An exposed aspartate gives this target site its character: it sits in a loop at the rim of a greasy groove, beside a second aspartate, and offers negative charge where most of the neighbouring surface offers carbon. The target is the receiver domain of a response regulator from Rikenellaceae. Such domains are the receiving half of bacterial two-component signalling, and are switched by phosphorylation of an aspartate.

Target sequence: MKILVVEDDEVTLKALEYRLRLSGYDISIASDGEVATKLIKGETFDLIVSDILMPHANGMELLNLVRREMKLSTPFIVMSFLGQPGNTRKAMEIGASDYVEKPIDVDELIAKIEKYKR

The binder is a nanobody, a single antibody domain that makes contact mainly through three loops, CDR1, CDR2 and CDR3.

Starting nanobody sequence: QVQLVESGGGVVQAGGSLRLSCAASGSISRFSVLAWYRQAPGNVRRLVAAISGRRGYTNYEDSVRGRFTISRDNAENTVSLQMNSLKPEDTAIYYCNVQGVNVRRLSWWDSWGQGTQVTVSS

Predicted starting complex, target first:
Amino acid sequence: MKILVVEDDEVTLKALEYRLRLSGYDISIASDGEVATKLIKGETFDLIVSDILMPHANGMELLNLVRREMKLSTPFIVMSFLGQPGNTRKAMEIGASDYVEKPIDVDELIAKIEKYKR
Amino acid sequence: QVQLVESGGGVVQAGGSLRLSCAASGSISRFSVLAWYRQAPGNVRRLVAAISGRRGYTNYEDSVRGRFTISRDNAENTVSLQMNSLKPEDTAIYYCNVQGVNVRRLSWWDSWGQGTQVTVSS
């Protein structure tokens, strides 16, 4: 299962990469939206996990790219902050598949990823 | 465990300004996110502003954008919220929050301050 993880904090991104690789996933990482966009346009992913709230890693723009421009049904899990139900609702309306709240519970994230395993 | 101490709350007239400060018991450069939340009476706690601890990217709730400014001082281990053009709707308990990752345990964590009251009278 090939997963793209998008997160602008490099320490968090590396920790997610390492933990998800230990679970047997094939992980690609992006620390900003430009890198993420290039990867999504150049490769096929089975699932995308993205932070929706940082200016340079704007997961809403990535979600719109995947759903509206590229018309892909790729499972897309958003990472959101506690207390932002409006942004989570907007993401689900655009077509996000699921969400997790930060601080990330990695076992919860893995359980949600497994729901989309083929 | 990180200890957080908020200060700078109080009572102010509408249109006024306040500056909240949050002092951390350790280096804030190791935190992935530093944030201010608020909780109005009868409501859930909601994000007001966040700043990334390493890159300094900021994000704001729509209702405070252009009026509030989050900033950090890595040398003083503080995160601040400058609140201008205050409105009665800004009345709430304001909480400092920091998030990080324990790289050895591969676990994410956060820590909260005790909160500081901001009251905006008309």
């Amino acid at each position: 299962m090939k997963i793209l993880v998008v997160e602008d904090d490099e320490v968090t991104l590396k920790a997610l990469e390492y933990r998800l690789r230990l679970s047997g996933y094939d992980i690609s990482i992006a620390s900003d939206g430009e890198v993420a966009t290039k990867l999504i346009k150049g490769e096929t992913f089975d699932l995308i996990v993205s932070d929706i709230l940082m200016p340079h890693a704007n997961g809403m723009e990535l979600l719109n790219l995947v759903r509206r421009e590229m018309k892909l049904s790729t499972p897309f899990i958003v990472m959101s902050f506690l207390g932002q139900p409006g942004n989570t609702r907007k993401a689900m309306e655009i077509g996000a598949s699921d969400y997790v709240e930060k601080p990330i519970d990695v076992d919860e994230l893995i359980a949600k990823i497994e729901k989309y395993k083929r | 465990q990180v200890q957080l101490v908020e200060s700078g709350g109080g009572v102010v007239q509408a249109g006024g300004s306040l500056r909240l400060s949050c002092a951390a018991s350790g280096s804030i450069s190791r935190f992935s996110v530093l944030a201010w939340y608020r909780q109005a009476p009868g409501n859930v706690r909601r994000l007001v502003a966040a700043i990334s601890g390493r890159r300094g990217y900021t994000n704001y709730e729509d209702s405070v954008r252009g009026r509030f400014t989050i900033s950090r001082d890595n040398a003083e281990n503080t995160v601040s919220l400058q609140m201008n053009s205050l409105k009665p709707e800004d009345t709430a308990i304001y909480y400092c929050n920091v998030q990080g990752v324990n790289v050895r345990r591969l676990s994410w964590w956060d820590s909260w301050g005790q909160g500081t009251q901001v009251t905006v009278s008309s």

Both are numbered sequentially along the chain shown. All structures and binding effects described here are computed predictions, not laboratory measurements.

The distinctive aspartate is the target's D9, and its neighbour is D8. In the starting model, S32 of the binder's CDR1 lies against D9, while V33 touches the target's F81. In CDR2, Y57 rests on P55 and N59 on L53. CDR3 supplies the largest share: W108 fills a groove lined by T12, A15, L16, P103, I104 and V106, L106 covers A15, Y18 and R19, and V101 meets V11. Framework residues Y37 and L47 reach L82, F81 and Q84. Each round below mutates the best design so far, called the parent.

The opening round pairs S32D in CDR1 with T58S in CDR2. The predicted effect is strongly negative, and the parent stays. In the parent, S32 sits on the target's D9, while T58 has no steady contact with the target. The variant has no trustworthy modelled placement, so its contacts cannot be compared. A likely contributor is charge: D32 would bring a second carboxylate towards D9. T58S came along too, so the loss cannot be assigned to S32D alone.

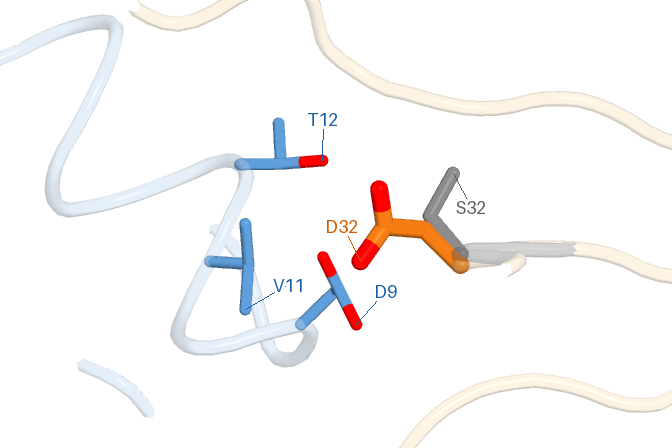
S32D modelled on the earlier design's pose, with the old side chain in gray, the new one in orange, and target residues D9, V11 and T12 in blue. These views use one predicted model apiece and draw its polar contacts as dashes; only those that persist from model to model count as bonds in the text.

Next comes a single mutation in CDR3, W108F. The modelled interaction gets stronger, and F108 enters the parent. Tryptophan and phenylalanine touch the same six target residues, T12, A15, L16, P103, I104 and V106, so the contact list does not explain the gain. One possibility is that the smaller aromatic ring suits the groove better while staying nonpolar.

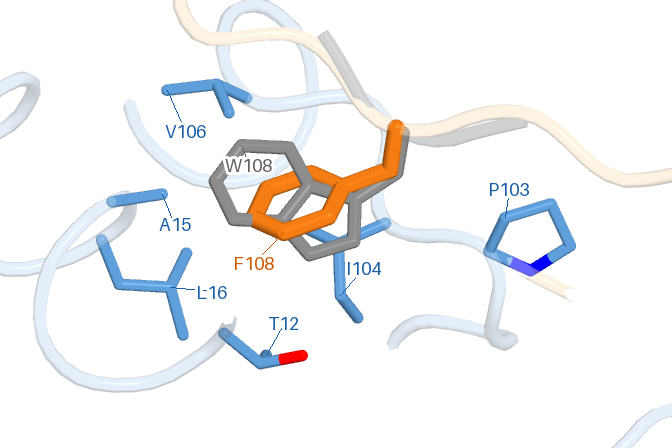
W108F beside target residues T12, A15, L16, P103, I104 and V106.

The following round joins S52G in CDR2 to F108W, which puts the tryptophan back. The modelled interaction gets weaker, and the parent is kept. W108 again covers the same groove residues as F108, and position 52 has no steady target contact before or after. Elsewhere, R54 gains a salt bridge with the target's D9, but L106 no longer packs against R19, nor W112 against L82. The lost nonpolar contact may outweigh the new ion pair, though two mutations share the result.

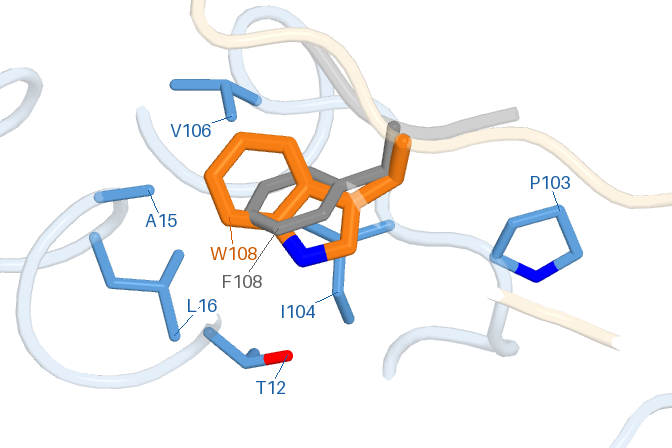
F108W in the groove formed by target residues T12, A15, L16, P103, I104 and V106.

Two CDR2 mutations, G53T and Y57L, are tried together. Their predicted effect is negative, so neither is carried forward. In the parent, Y57 lies over the target's D8 and P55; L57 keeps P55 but gives up D8. T53 adds only a marginal touch on D9. N59 gains a hydrogen bond to the backbone of L53, while Q99 loses P103 and W112 loses L82. Leucine has neither the ring nor the polar group of tyrosine, which may account for part of the drop.

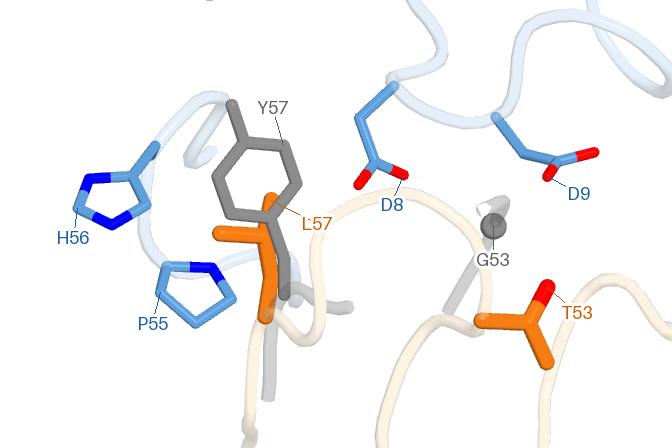
Y57L and G53T near target residues D8, D9, P55 and H56.

In CDR3, S107T is combined with D110A. The modelled interaction gets stronger, and both mutations join the parent. T107 now grazes the target's R19, where S107 had no steady contact. At 110, aspartate and alanine both pack on P103, but alanine does so without a charge, which plausibly suits a proline surface better. In CDR2, R54 gains a salt bridge with D9 and R55 a hydrogen bond to the backbone of S31. The pair earns the credit jointly.

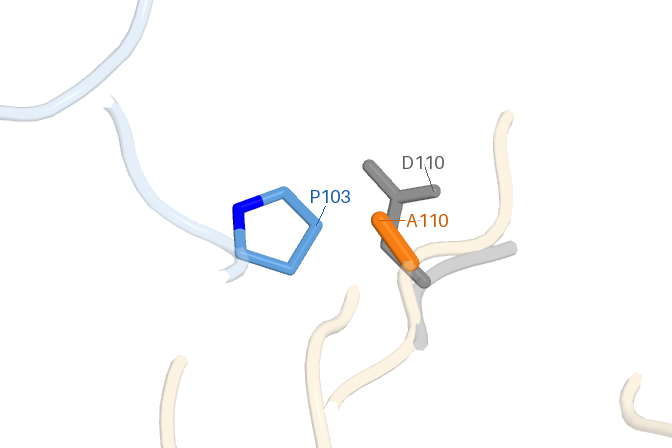
D110A next to target residue P103.

F31I, in CDR1, is tested alone. The predicted effect is negative, and F31 stays. F31 has no steady contact with the target, while I31 lightly brushes D9, so the direct change looks trivial. The larger differences lie in CDR2: R54 moves its salt bridge from D9 to E10, and R55 loses its hydrogen bond to the backbone of S31. Replacing a flat aromatic ring with a branched aliphatic chain may disturb how the neighbouring loops settle.

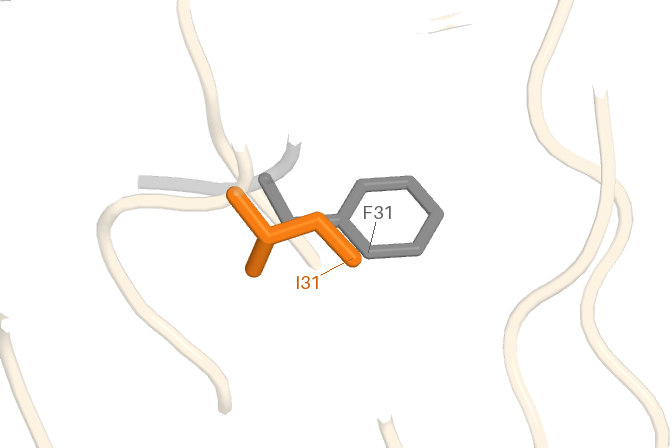
F31I, with no target residue close enough to be drawn.

The next pair puts proline at two positions: R54P in CDR2 and F108P in CDR3. The modelled interaction becomes much weaker, and the parent is unchanged. It had R54 in a salt bridge with D9 and against V11, and F108 in the groove from T12 to V106. No reliable placement emerges for the variant. Proline has neither arginine's charge nor phenylalanine's ring, so both anchors lose their defining chemistry; the round cannot say which matters more.

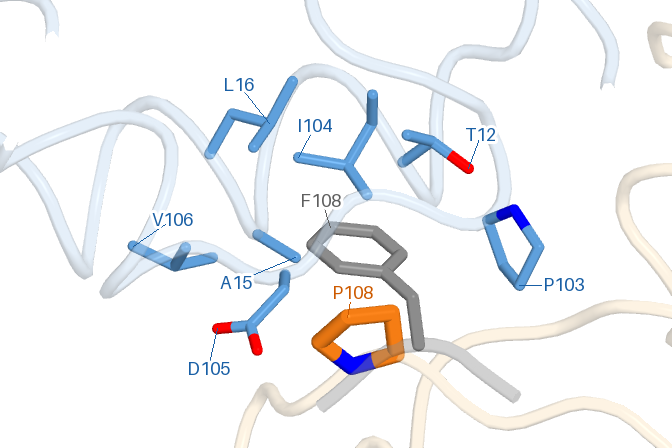
F108P beside target residues T12, A15, L16, P103, I104, D105 and V106.

R55K in CDR2 is paired with T107S in CDR3, which restores the earlier serine. The predicted effect is essentially neutral, and the parent keeps R55 and T107. R55 hydrogen-bonds to the backbone of the target's S31; K55 instead bonds to the backbone of D8 and packs on that residue. S107 loses the faint touch on R19, while R54 packs on D9. Both side chains at 55 are long and positively charged, which may be why one set of polar contacts can stand in for the other.

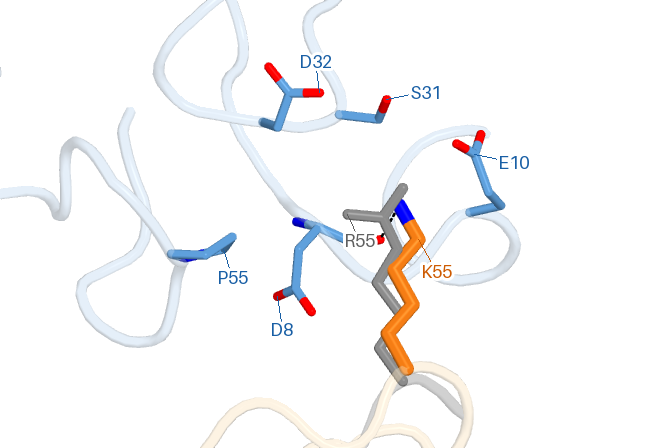
R55K near target residues D8, E10, S31, D32 and P55.

Also in CDR2, R54K and Y57F are made together. The modelled interaction gets weaker, and both are left behind. K54 pairs with E10 rather than D9, and the contact with V11 disappears. F57, by contrast, touches more of the target than Y57 did, covering L53 and M54 as well as P55. Extra nonpolar contact evidently does not rescue the design. The shift away from D9 is a reasonable suspect, as is the loss of tyrosine's hydroxyl.

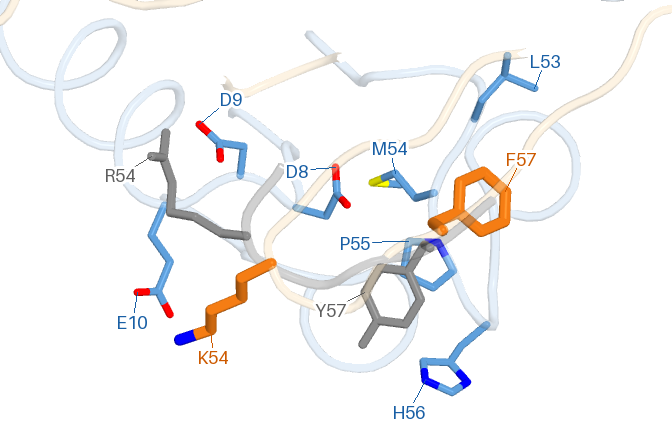
Y57F and R54K among target residues D8, D9, E10, L53, M54, P55 and H56.

Tryptophan returns in CDR3 with F108W, this time alongside W109Y. The predicted effect is negative, and F108 and W109 remain. W108 reaches the same six groove residues as F108, and position 109 only grazes P103 with either side chain. The recorded difference is elsewhere: the backbone of L106 loses its hydrogen bond to R19. The bulkier ring at 108 may push CDR3 slightly out of place, but W109Y could contribute as well.

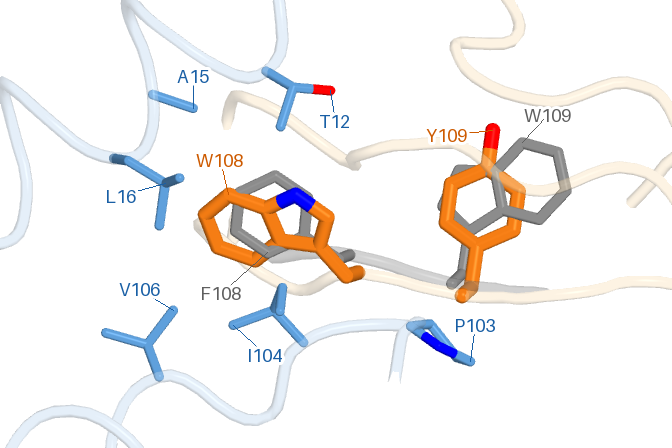
F108W and W109Y near target residues T12, A15, L16, P103, I104 and V106.

Methionine is placed at two contact positions, Y57M in CDR2 and F108M in CDR3. The modelled interaction gets weaker, so the parent holds. M57 touches M54 as well as P55, but M108 gives up A15 and V106 from the groove. R54 also loses its salt bridge with D9, and R55 its bond to the backbone of S31. Methionine is nonpolar but not aromatic, so greasiness alone may not be enough at 108.

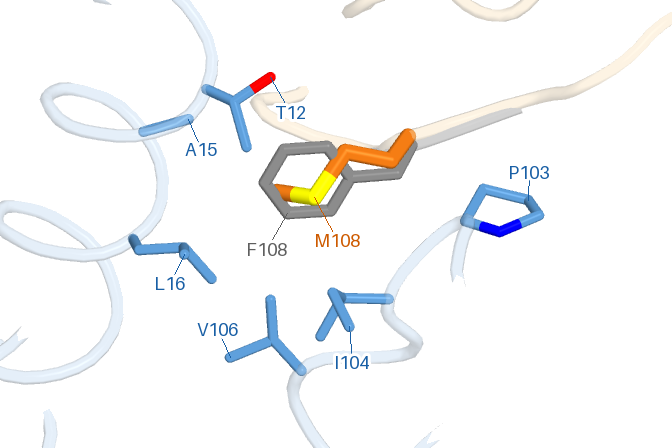
F108M in the groove of target residues T12, A15, L16, P103, I104 and V106.

Now CDR3 takes Q99A and V101L. The predicted effect is strongly negative, and neither mutation is kept. In the parent, Q99 lies against the target's K102 and P103, and V101 against V11 and T12. The variant has no dependable pose, so the contacts offer no direct explanation. Alanine is too short to replace much of glutamine's reach, and leucine is larger than valine; either change, or both, could upset the fit.

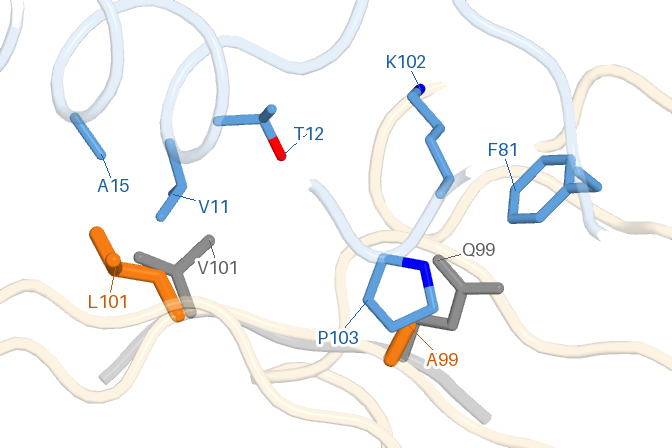
V101L and Q99A near target residues V11, T12, A15, F81, K102 and P103.

Y57R in CDR2 is joined by V101T in CDR3. The modelled interaction gets weaker, and the parent stands. R57 forms a salt bridge with the target's D8 but leaves P55. T101 keeps V11 and loses T12, and Q99 no longer packs on K102. The new ion pair seemingly does not repay the lost packing, some of which may follow from threonine being more polar than valine.

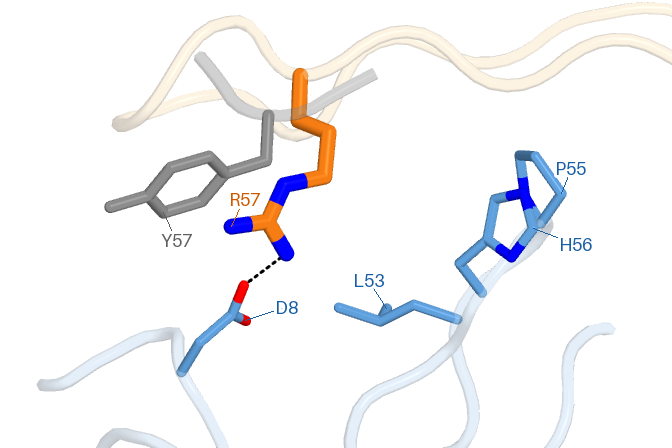
Y57R near target residues D8, L53, P55 and H56.

The charge at CDR1 is reversed relative to the opening round with S32K, together with R55L in CDR2. Again the predicted effect is strongly negative, and nothing is carried forward. K32 does find salt bridges with E7 and D8 and still packs on D9, but it also lies close to the positively charged K102. L55 barely brushes H56 and cannot replace the bond R55 made to the backbone of S31. R54 loses its salt bridge with D9, L47 its backbone-to-backbone hydrogen bond with G83, and Q99 its contact with K102. New charge pairs seem to come at the expense of established ones.

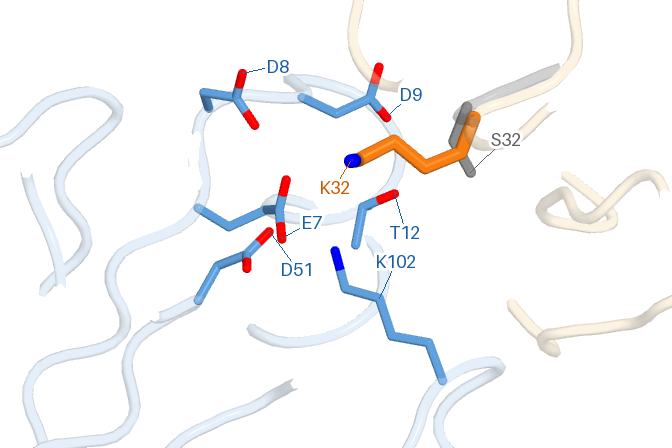
S32K near target residues E7, D8, D9, T12, D51 and K102.

Y57S in CDR2 is combined with F108Y in CDR3. The modelled interaction becomes much weaker, and the parent keeps Y57 and F108. Before the change, Y57 packs on P55 and F108 fills the groove; afterwards no pose can be trusted. Serine is far too small to cover what tyrosine covered, and Y108 would carry a hydroxyl into largely nonpolar surroundings. Either could hurt, and the round does not separate them.

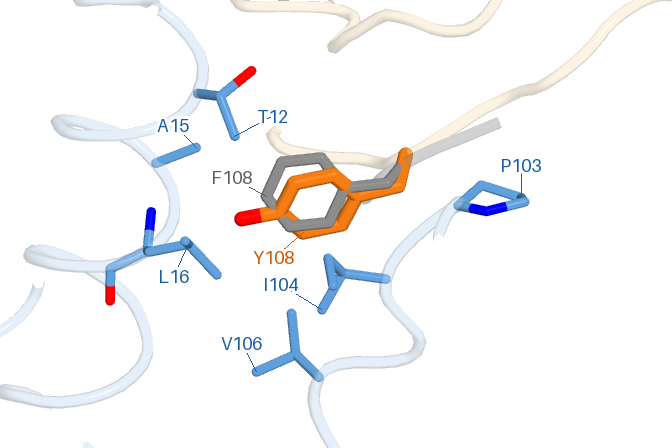
F108Y beside target residues T12, A15, L16, P103, I104 and V106.

CDR2 next receives R54K with Y57E. The predicted effect is strongly negative, and both are dropped. K54 only skims E10, so the salt bridge with D9 is gone, along with packing on V11. E57 still packs on P55 but sits near D8, another negative charge. R55 also loses its bond to the backbone of S31. Weaker attraction at 54 and likely repulsion at 57 point the same way.

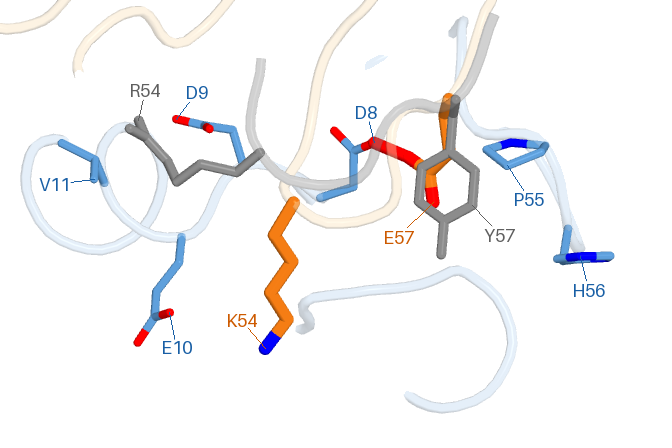
Y57E and R54K near target residues D8, D9, E10, V11, P55 and H56.

A50L and G53A, both in CDR2, are introduced together. The modelled interaction gets stronger, and both become part of the parent. A50 had no steady contact; L50 packs on the target's F81, and Q99 now reaches F81 too. Position 53 touches nothing steadily before or after. Leucine's larger nonpolar side chain offers a plausible reason for the gain, although G53A is not tested separately.

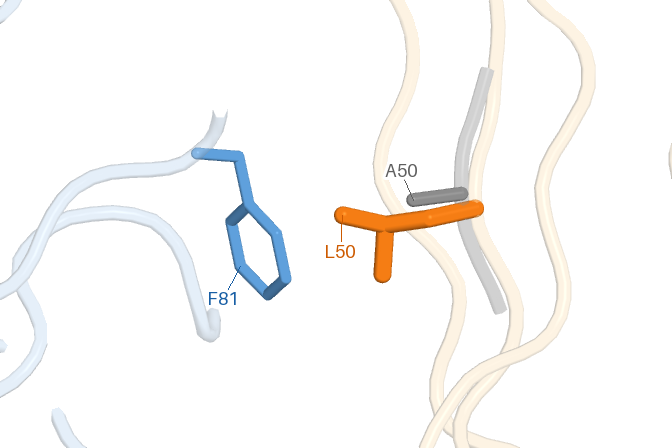
A50L next to target residue F81.

V33T in CDR1 is paired with S52D in CDR2. The predicted effect is strongly negative, and the parent is retained. T33 still packs on F81, though with a more polar side chain. S52 had lightly touched D8; D52 has no steady contact, perhaps because the like charges keep apart. S32 also loses D9, and R54 loses V11. The damage therefore extends beyond the two mutated positions, and its source stays shared.

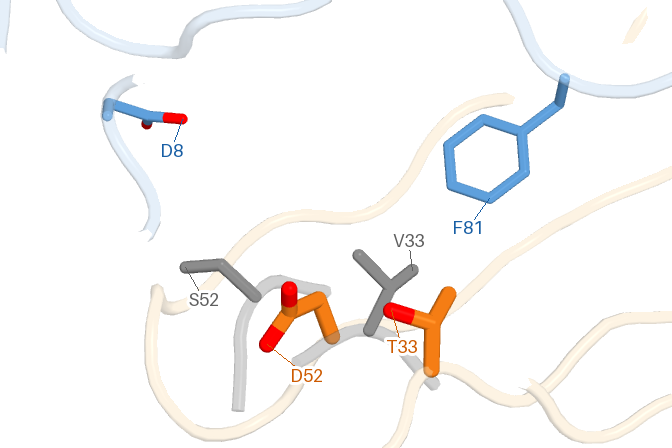
V33T and S52D near target residues D8 and F81.

Arginine appears again at 57 with Y57R, now alongside L106E in CDR3. The modelled interaction gets weaker, and neither mutation is adopted. R57 packs on P55 and H56, where Y57 had packed on H56 alone. E106 keeps the backbone hydrogen bond to R19 and packing on Y18 and R19, but loses A15. Swapping a nonpolar side chain for a charged one probably costs more here than the added touch at 57 returns.

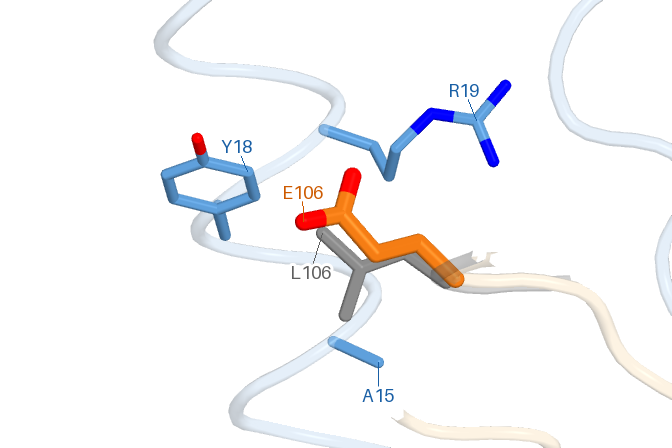
L106E near target residues A15, Y18 and R19.

The overall best is therefore the design that emerged from the A50L and G53A round. It differs from the start by A50L, G53A, S107T, W108F and D110A. Its predicted binding is far stronger than the starting design's, and its modelled interface carries moderate confidence.

Final nanobody sequence: QVQLVESGGGVVQAGGSLRLSCAASGSISRFSVLAWYRQAPGNVRRLVALISARRGYTNYEDSVRGRFTISRDNAENTVSLQMNSLKPEDTAIYYCNVQGVNVRRLTFWASWGQGTQVTVSS

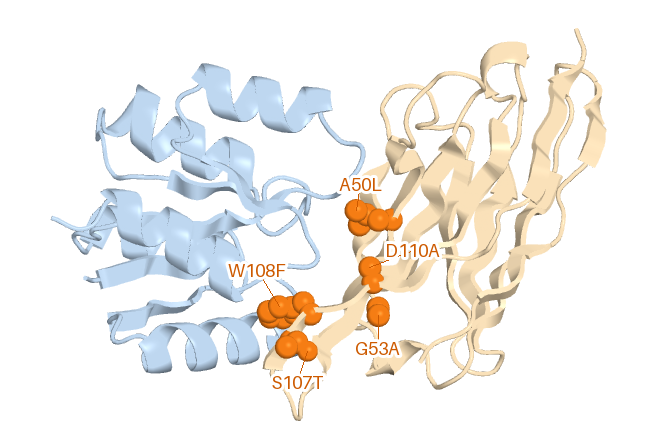
The whole final complex, with the target in pale blue, the binder in pale orange, and the side chains that differ from the start as orange spheres.

The predictions favor a binder that fills the target's groove with a compact, nonpolar aromatic ring. Phenylalanine at 108 is the best-supported choice: it beats tryptophan in a clean single mutation, and tryptophan, tyrosine, methionine and proline all accompany weaker predictions later, though always with a partner mutation. Around it, the favored design keeps L106 against A15, Y18 and R19, V101 against V11 and T12, and Q99 near F81, K102 and P103. The pairs that alter these positions all lose ground. A small, uncharged residue at 110 appears to suit P103, with the credit shared with S107T.

On the acidic side, the target seems to want arginine at 54, placed to pair with D9; both lysine variants do worse, each alongside a change at 57. Position 55 is more forgiving, since lysine there is about neutral when combined with T107S. Tyrosine at 57 outlasts leucine, phenylalanine, methionine, arginine, serine and glutamate, but never in isolation. At 32, small neutral serine is favored over either charge, again with partners present. F31 is worth keeping even without steady target contact, as its single replacement by isoleucine weakens the prediction. Near F81, V33 and a leucine at 50 supply nonpolar cover.

What to avoid follows from the same chemistry: added negative charge near D8 and D9, polar or charged groups in the groove, and new salt bridges bought by giving up existing packing. Y37, L47, N59 and W112 also make contacts in the final model, but they were never mutated, so their importance remains untested.